A protein surface built mostly of β-strands poses an awkward chemical problem when isoleucine and tyrosine sit among serines and glutamines: a partner has to cover the greasy patches without stranding the polar groups. This was the situation at the site addressed on proteinase inhibitor I42 chagasin from Negativicutes, and the binder was a nanobody. The structures and binding effects described here were all inferred by computation, not observed in experiments.

Target sequence: MKLIDVFESDYGQIIILPMDATLRVFLEEKPSTGYRWQVEGRSNCLKMVSHEFLAKSDPAIGAGGTAVFYFKPVKPGYCSLSLKLWRSWEGDKSIIKQFQIAVSVISG

Starting nanobody: QVQLQESGGGLVQAGGSLRLSCAASGNIVSRYIMGWYRQAPGKEREFVAAIGLDGRTLYADSVKGRFTISRDNAKNTVYLQMNSLKPEDTAVYYCASNGNNYWGQGTQVTVSS

Computed backbone of the complex, before any changes:
Amino acid sequence: MKLIDVFESDYGQIIILPMDATLRVFLEEKPSTGYRWQVEGRSNCLKMVSHEFLAKSDPAIGAGGTAVFYFKPVKPGYCSLSLKLWRSWEGDKSIIKQFQIAVSVISG
Amino acid sequence: QVQLQESGGGLVQAGGSLRLSCAASGNIVSRYIMGWYRQAPGKEREFVAAIGLDGRTLYADSVKGRFTISRDNAKNTVYLQMNSLKPEDTAVYYCASNGNNYWGQGTQVTVSS
Repeated sequence: MKLIDVFESDYGQIIILPMDATLRVFLEEKPSTGYRWQVEGRSNCLKMVSHEFLAKSDPAIGAGGTAVFYFKPVKPGYCSLSLKLWRSWEGDKSIIKQFQIAVSVISG
Repeated sequence: QVQLQESGGGLVQAGGSLRLSCAASGNIVSRYIMGWYRQAPGKEREFVAAIGLDGRTLYADSVKGRFTISRDNAKNTVYLQMNSLKPEDTAVYYCASNGNNYWGQGTQVTVSS
């Protein structure tokens, strides 16, 4: 199983992703604030297959953790992947953070 | 508010060169992945080139070795140097900011044989 991991520090990078790999995107989140990461727009070469939240092991410090988004390639090509951190009921004005990468899916 | 404006298109003979420019409002060229796309009549828009924040570049196979993407953060401008042009390169060329899914209005490139 091939995994390609990206983190908030990888903002703005071009990622090479084989067709047989899974892309995991790790983003900090504090769900108790109502802010959630959400995939923005469409990606022609990727599909999101799952999403989970990994809470910090010490809940006394805060309700934060890591949102982990799983993507699998659907076809070779170049596409963008963007996510926003917002309260969806408050609309785009509530966006406090963005994450973006570009993905080049290559045939294996 | 992001605004992108392409320029530098025109008519050129096969084998010739053109340099496209994409002027952006604000400081977005230093903050976003930038790219060039093209669309010929009756065809889907296709990827041409991209440049990441770390300076890595990626090219479509059909243009590798002939086209060069670059950026000038001080001028908030992205360039596409197109050499050894072929009639198949005839299209409207668009600059785009990957992070905003925003497109310019396009500039026509026509390559005659």

Residues were numbered sequentially along each chain, with no antibody scheme. Each candidate carried substitutions in the nanobody and was compared with the template, the best design up to that point. At the start, CDR1 and CDR2 met the target's Y11–G12 loop and adjoining strands, framework F47 rested on target Y78, and CDR3 reached target S80 and Q100.

When L53I was introduced into the template, predicted binding declined. In CDR2, L53 had lain against target Y11 and G12 and shared a main-chain hydrogen bond with G12. The isoleucine version could not be placed reliably on the target. Branching closer to the backbone may have disturbed that close approach.

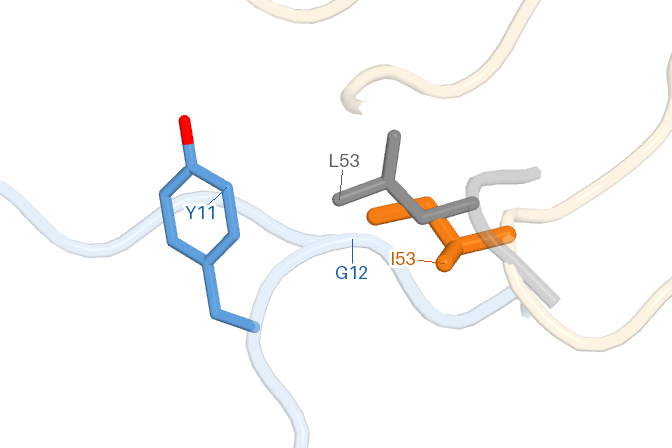
L53I beside target Y11 and G12, with the old side chain gray, the new one orange and target residues blue. The close-ups each come from a single predicted structure, whose polar contacts are dashed; the text goes by what most predictions agree on, which may be fewer bonds.

Applied to the template, N98F strongly disfavored modelled binding. The CDR3 asparagine had rested against target S80, and with phenylalanine no dependable arrangement emerged. A rigid ring without hydrogen-bonding groups was plausibly a poor neighbor for the serine hydroxyl.

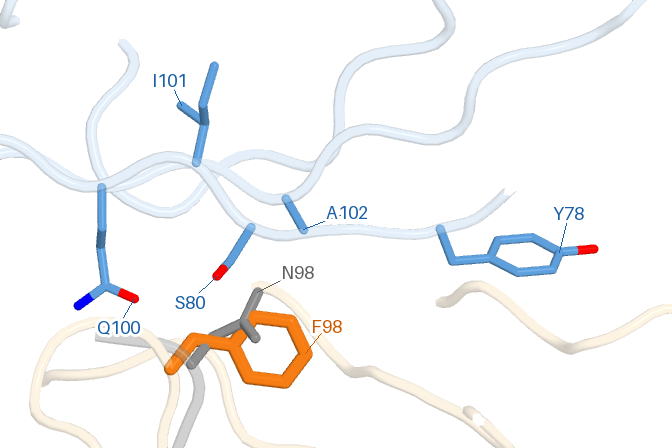
N98F near target Y78, S80 and Q100.

Together, L53Q, R56W, L58F and N98D were expected to lower affinity sharply. The set removed the arginine that had hydrogen-bonded to the backbone of target I14 and replaced both CDR2 leucines, including L58, which had covered target I14, Y78 and S104. The complex became uncertain, and no one substitution could be blamed.

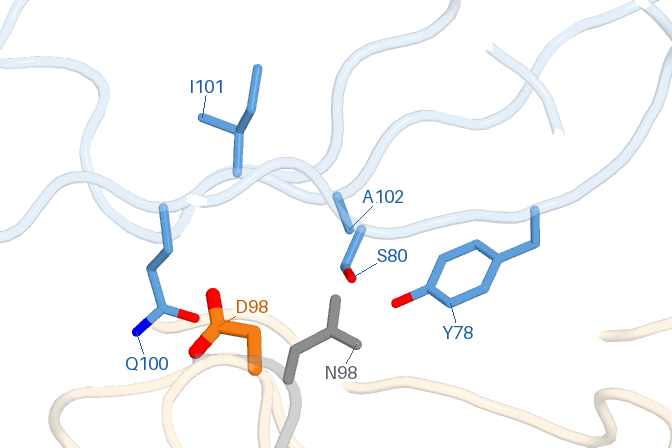
N98D near target Y78, S80 and Q100, with the variant laid onto the template's pose.

With Y32F, G52L, L53F and N98I in the template, predicted binding fell steeply. Y32, which had leaned on target Q100, lost its hydroxyl, and a leucine replaced the glycine that had skimmed target G12 and I14. No trustworthy model resulted, perhaps because of crowding or lost polarity.

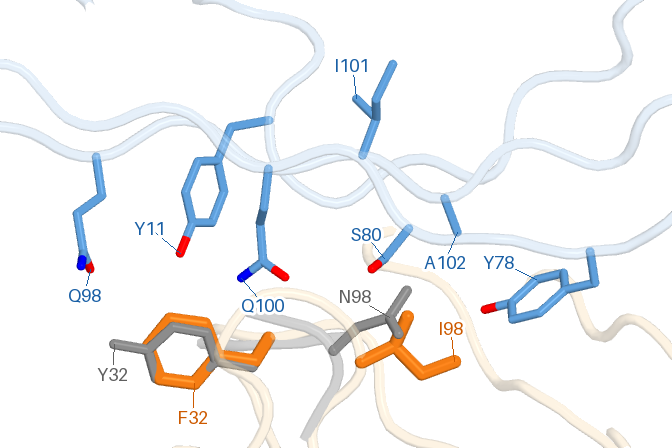
N98I and Y32F near target Y11, S80 and Q100, overlaid on the template's pose.

I33V heavily disfavored computed binding. I33 in CDR1 had bridged the target's loop at G12 and its strand at I101 and A102. Valine is only a methylene smaller, yet it left the nanobody without a well-defined position, suggesting that this bridge needed isoleucine's full reach.

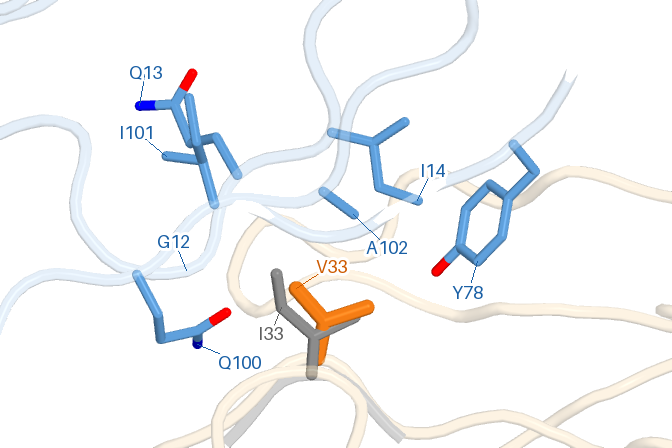
I33V among target G12, I101 and A102.

L53H was expected to reduce affinity greatly. The contacts of L53 with target Y11 and G12 gave way to an unresolved complex. Since both a polar ring and leucine's own isomer had fared worse, the loop seemed to select for shape as well as hydrophobicity.

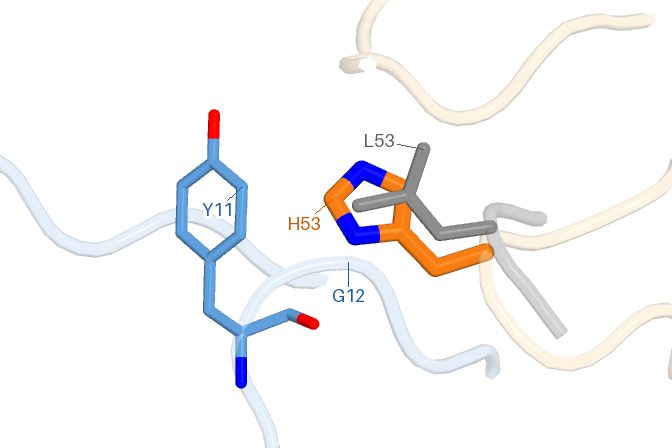
L53H beside target Y11 and G12.

When Y32S, I33F, L53F and N98Y were introduced together, predicted binding dropped markedly. Aromatic rings now occupied three positions already sensitive to single changes, while serine shortened the residue facing target Q100. The model gave no reliable placement, and the individual effects could not be separated.

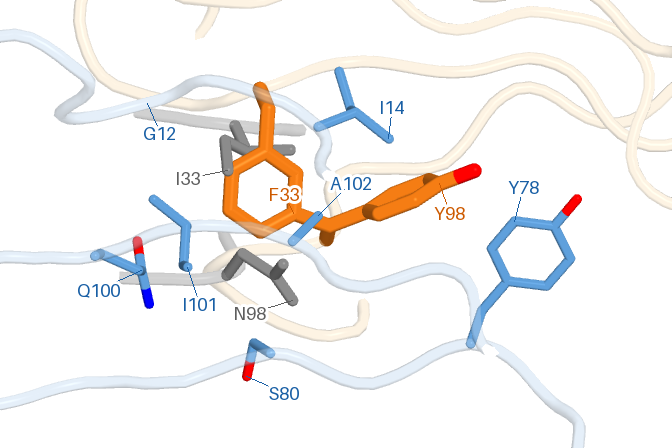
I33F and N98Y near target G12, S80, I101 and A102.

Applied alone, D54A disfavored modelled binding. The CDR2 aspartate had only grazed target Q13, so the contacts did not explain why the alanine version lacked a convincing pose. Aspartate often stabilizes turns and may have helped shape this loop.

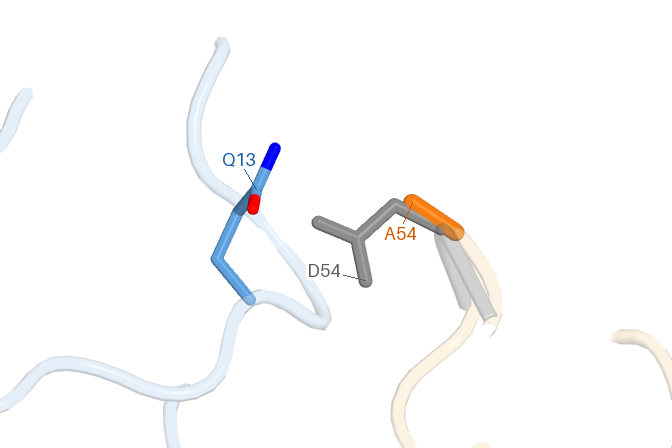
D54A next to target Q13.

The combination of Y32Q, I33Q, D54Q and R56L was expected to weaken affinity substantially. It put a polar amide at the hydrophobic bridge between target G12 and A102, and a leucine where arginine had bonded to the backbone of target I14. Either could have contributed to the poorly determined complex.

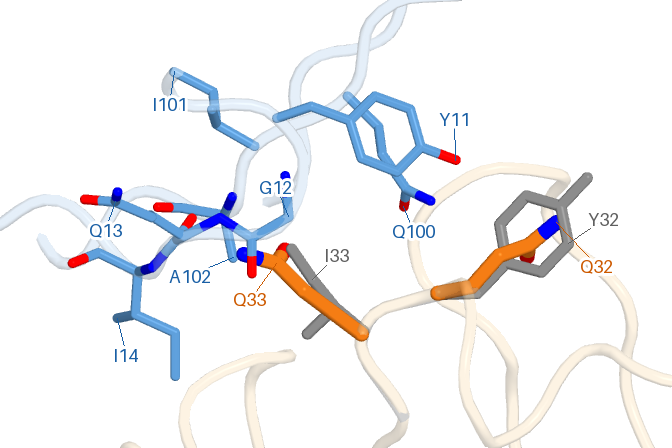
I33Q and Y32Q near target G12, Q100 and A102, overlaid on the template's pose.

Once I33W, L53H, R56L and G99Y entered the template, computed binding declined severely, and no credible pose remained. L53H had already been costly alone. The set also placed large rings at the I33 bridge and at G99, whose backbone had hydrogen-bonded to target Q100.

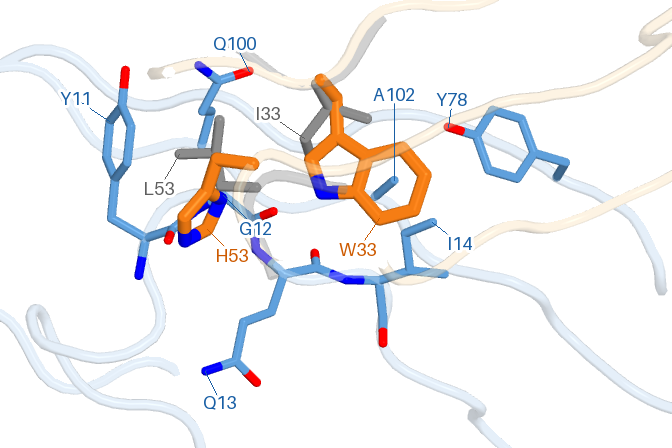
I33W and L53H near target Y11, G12 and A102, overlaid on the template's pose.

N98E favored predicted binding. Where asparagine had simply rested on target S80, glutamate lay against target Y78 and hydrogen-bonded to it, and a backbone hydrogen bond to target Q100 appeared. A longer, flexible side chain with an acceptor at its tip apparently suited these polar surroundings, as phenylalanine had not. This candidate became the template.

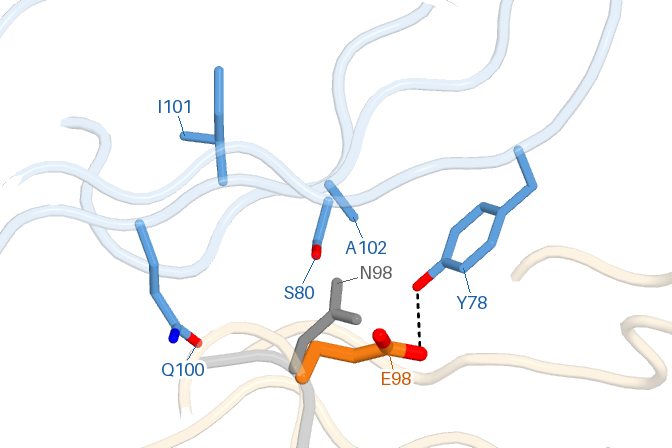
N98E near target Y78, S80 and Q100.

R56I was expected to lower affinity. In the new template R56 only brushed target Q13 and I14, and isoleucine kept just a faint touch on I14. So small a change in contacts explained little, though this peripheral position may have preferred a polar side chain.

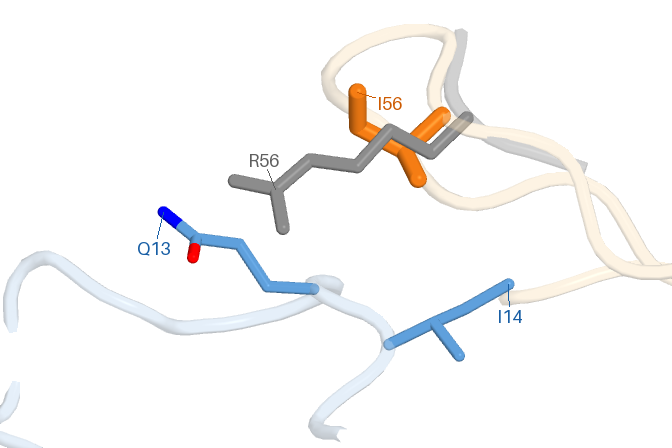
R56I beside target Q13 and I14.

When G52P was introduced, modelled binding deteriorated sharply. Glycine had made only glancing contact with target G12 and I14, and the proline version could not be positioned with any certainty. Proline restricts the main chain and may have distorted CDR2 just before L53.

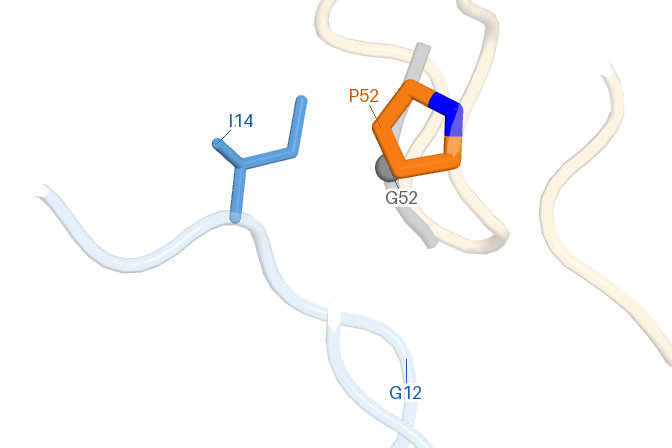
G52P near target G12 and I14.

Applied to the template, A50W strongly favored predicted binding. Alanine at the base of CDR2 had reached only target Y78, whereas tryptophan spread over target I14, Y78, C79, A102, V103 and S104. The broad indole probably filled space left empty above these strands. Its neighbors adjusted: L58 traded target S104 for I16, E98 let go of target Y78, and the G99 backbone bonded to target S80. W50 was carried forward alongside E98.

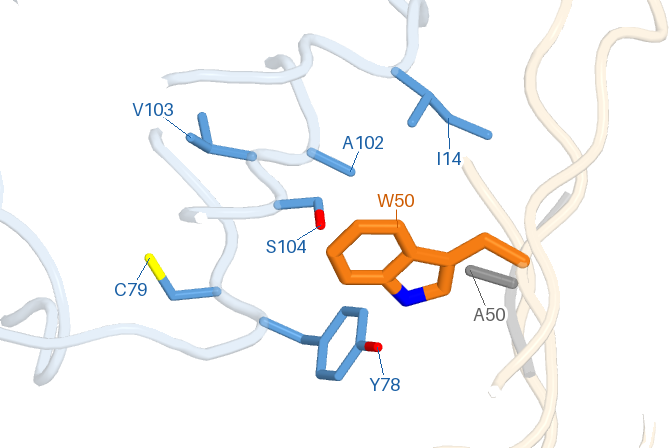
A50W against target I14, Y78, C79, A102, V103 and S104.

As a group, R31K, Y32L, G52A and G99A were expected to raise affinity. K31 kept the backbone hydrogen bond to target Y11, and L32, like the tyrosine before it, touched the target only lightly. A52 settled against target Q13 and I14, while A99 leaned on target Q100 in place of glycine's bond to target S80. Elsewhere, D54 closed on target Q13, E98 hydrogen-bonded to target S80, and N100 did so to target Q100. The added methyl groups may have filled small gaps or steadied the loops, but no substitution was tested alone. All four joined the template.

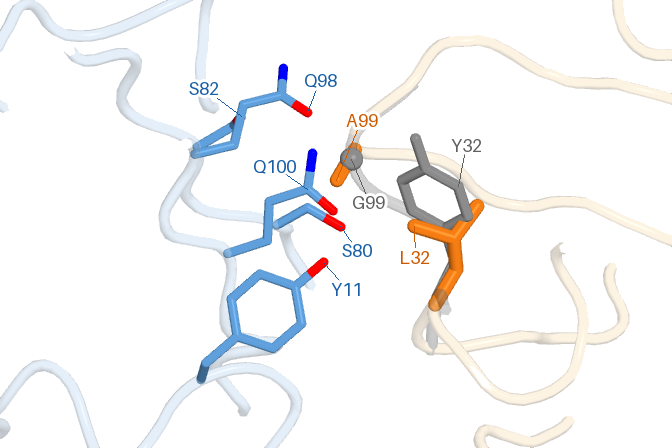
G99A and Y32L near target Y11, S80 and Q100.

When W50D, D54E, R56N and E98L were introduced, predicted binding declined steeply and the complex was no longer well defined. A small charged group replaced the indole on a largely hydrophobic patch, and leucine could not reproduce the hydrogen bond from E98 to target S80. Both were likely liabilities, although neither was isolated.

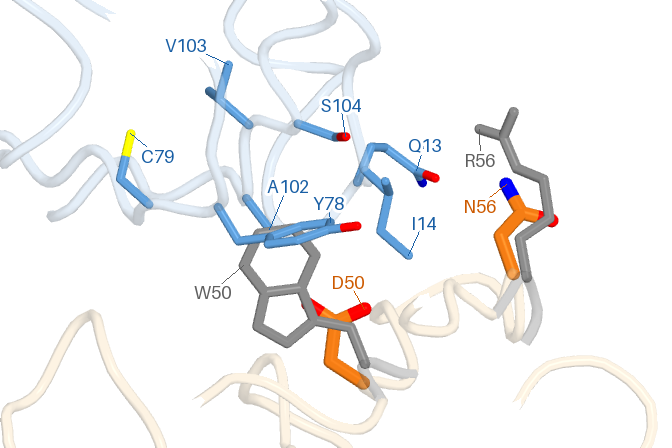
W50D and R56N near target I14, Y78 and A102, overlaid on the template's pose.

Applied together, L32Y, T57M, L58F and A99S strongly disfavored computed binding. F58 kept leucine's contacts with target I14 and Y78 and added I16 and S104. S99 stayed against target Q100, Y32 remained marginal, and M57 lost threonine's slight touch on target I14. A52 and D54 stopped packing against target Q13, although D54 gained a hydrogen bond to it. The larger ring may have nudged CDR2 aside, but the contacts did not clearly account for so large a loss.

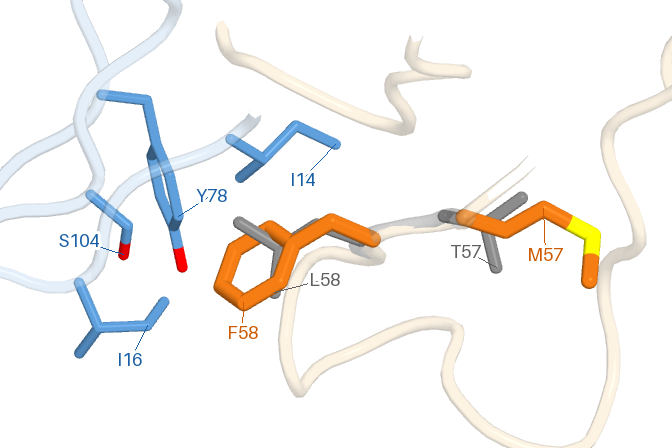
L58F and T57M near target I14, I16, Y78 and S104.

L58P was expected to cut affinity drastically. Leucine had covered target I14 and Y78, and with proline no reliable complex was obtained. Proline has less reach and lacks a backbone NH, so it probably both uncovered the patch and strained the nanobody's strand.

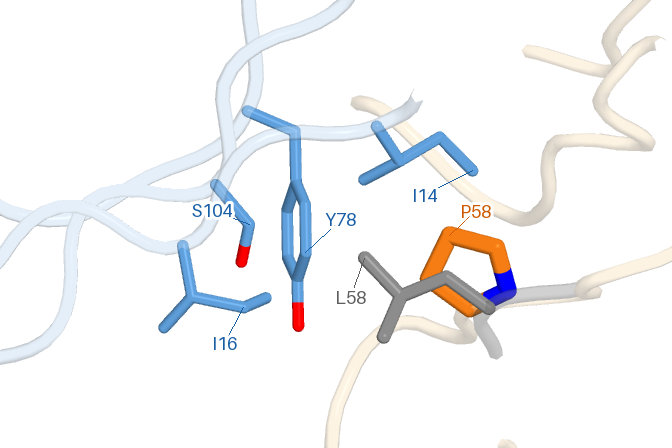
L58P near target I14 and Y78.

The best design overall carried R31K, Y32L, A50W, G52A, N98E and G99A. It was predicted to bind far better than the starting nanobody, with a confidently modelled interface.

Final nanobody: QVQLQESGGGLVQAGGSLRLSCAASGNIVSKLIMGWYRQAPGKEREFVAWIALDGRTLYADSVKGRFTISRDNAKNTVYLQMNSLKPEDTAVYYCASEANNYWGQGTQVTVSS

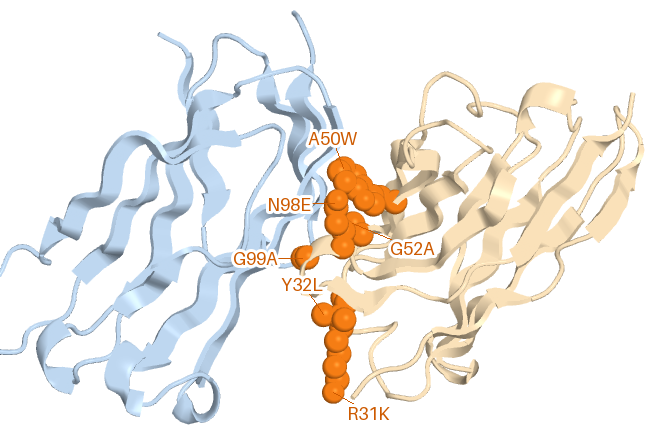
The final complex, with the target pale blue, the nanobody pale orange and side chains that differ from the start as orange spheres.

In sum, the predictions favored a hydrophobic center with polar edges. A broad aromatic at nanobody position 50, flanked by F47 and L58, covered the patch around target I14, Y78 and A102. Near the target's Y11–G12 loop, the preference was for isoleucine at 33 and leucine at 53, supported by backbone hydrogen bonds from positions 31 and 53. On the polar side, glutamate at 98 was favored, ending up at target S80, with N100 at target Q100. Alanines at 52 and 99 fitted as part of a group, and D54 and R56 were better retained. The models argued against proline at 52 or 58, phenylalanine at 98, and even conservative substitutions at 33 and 53.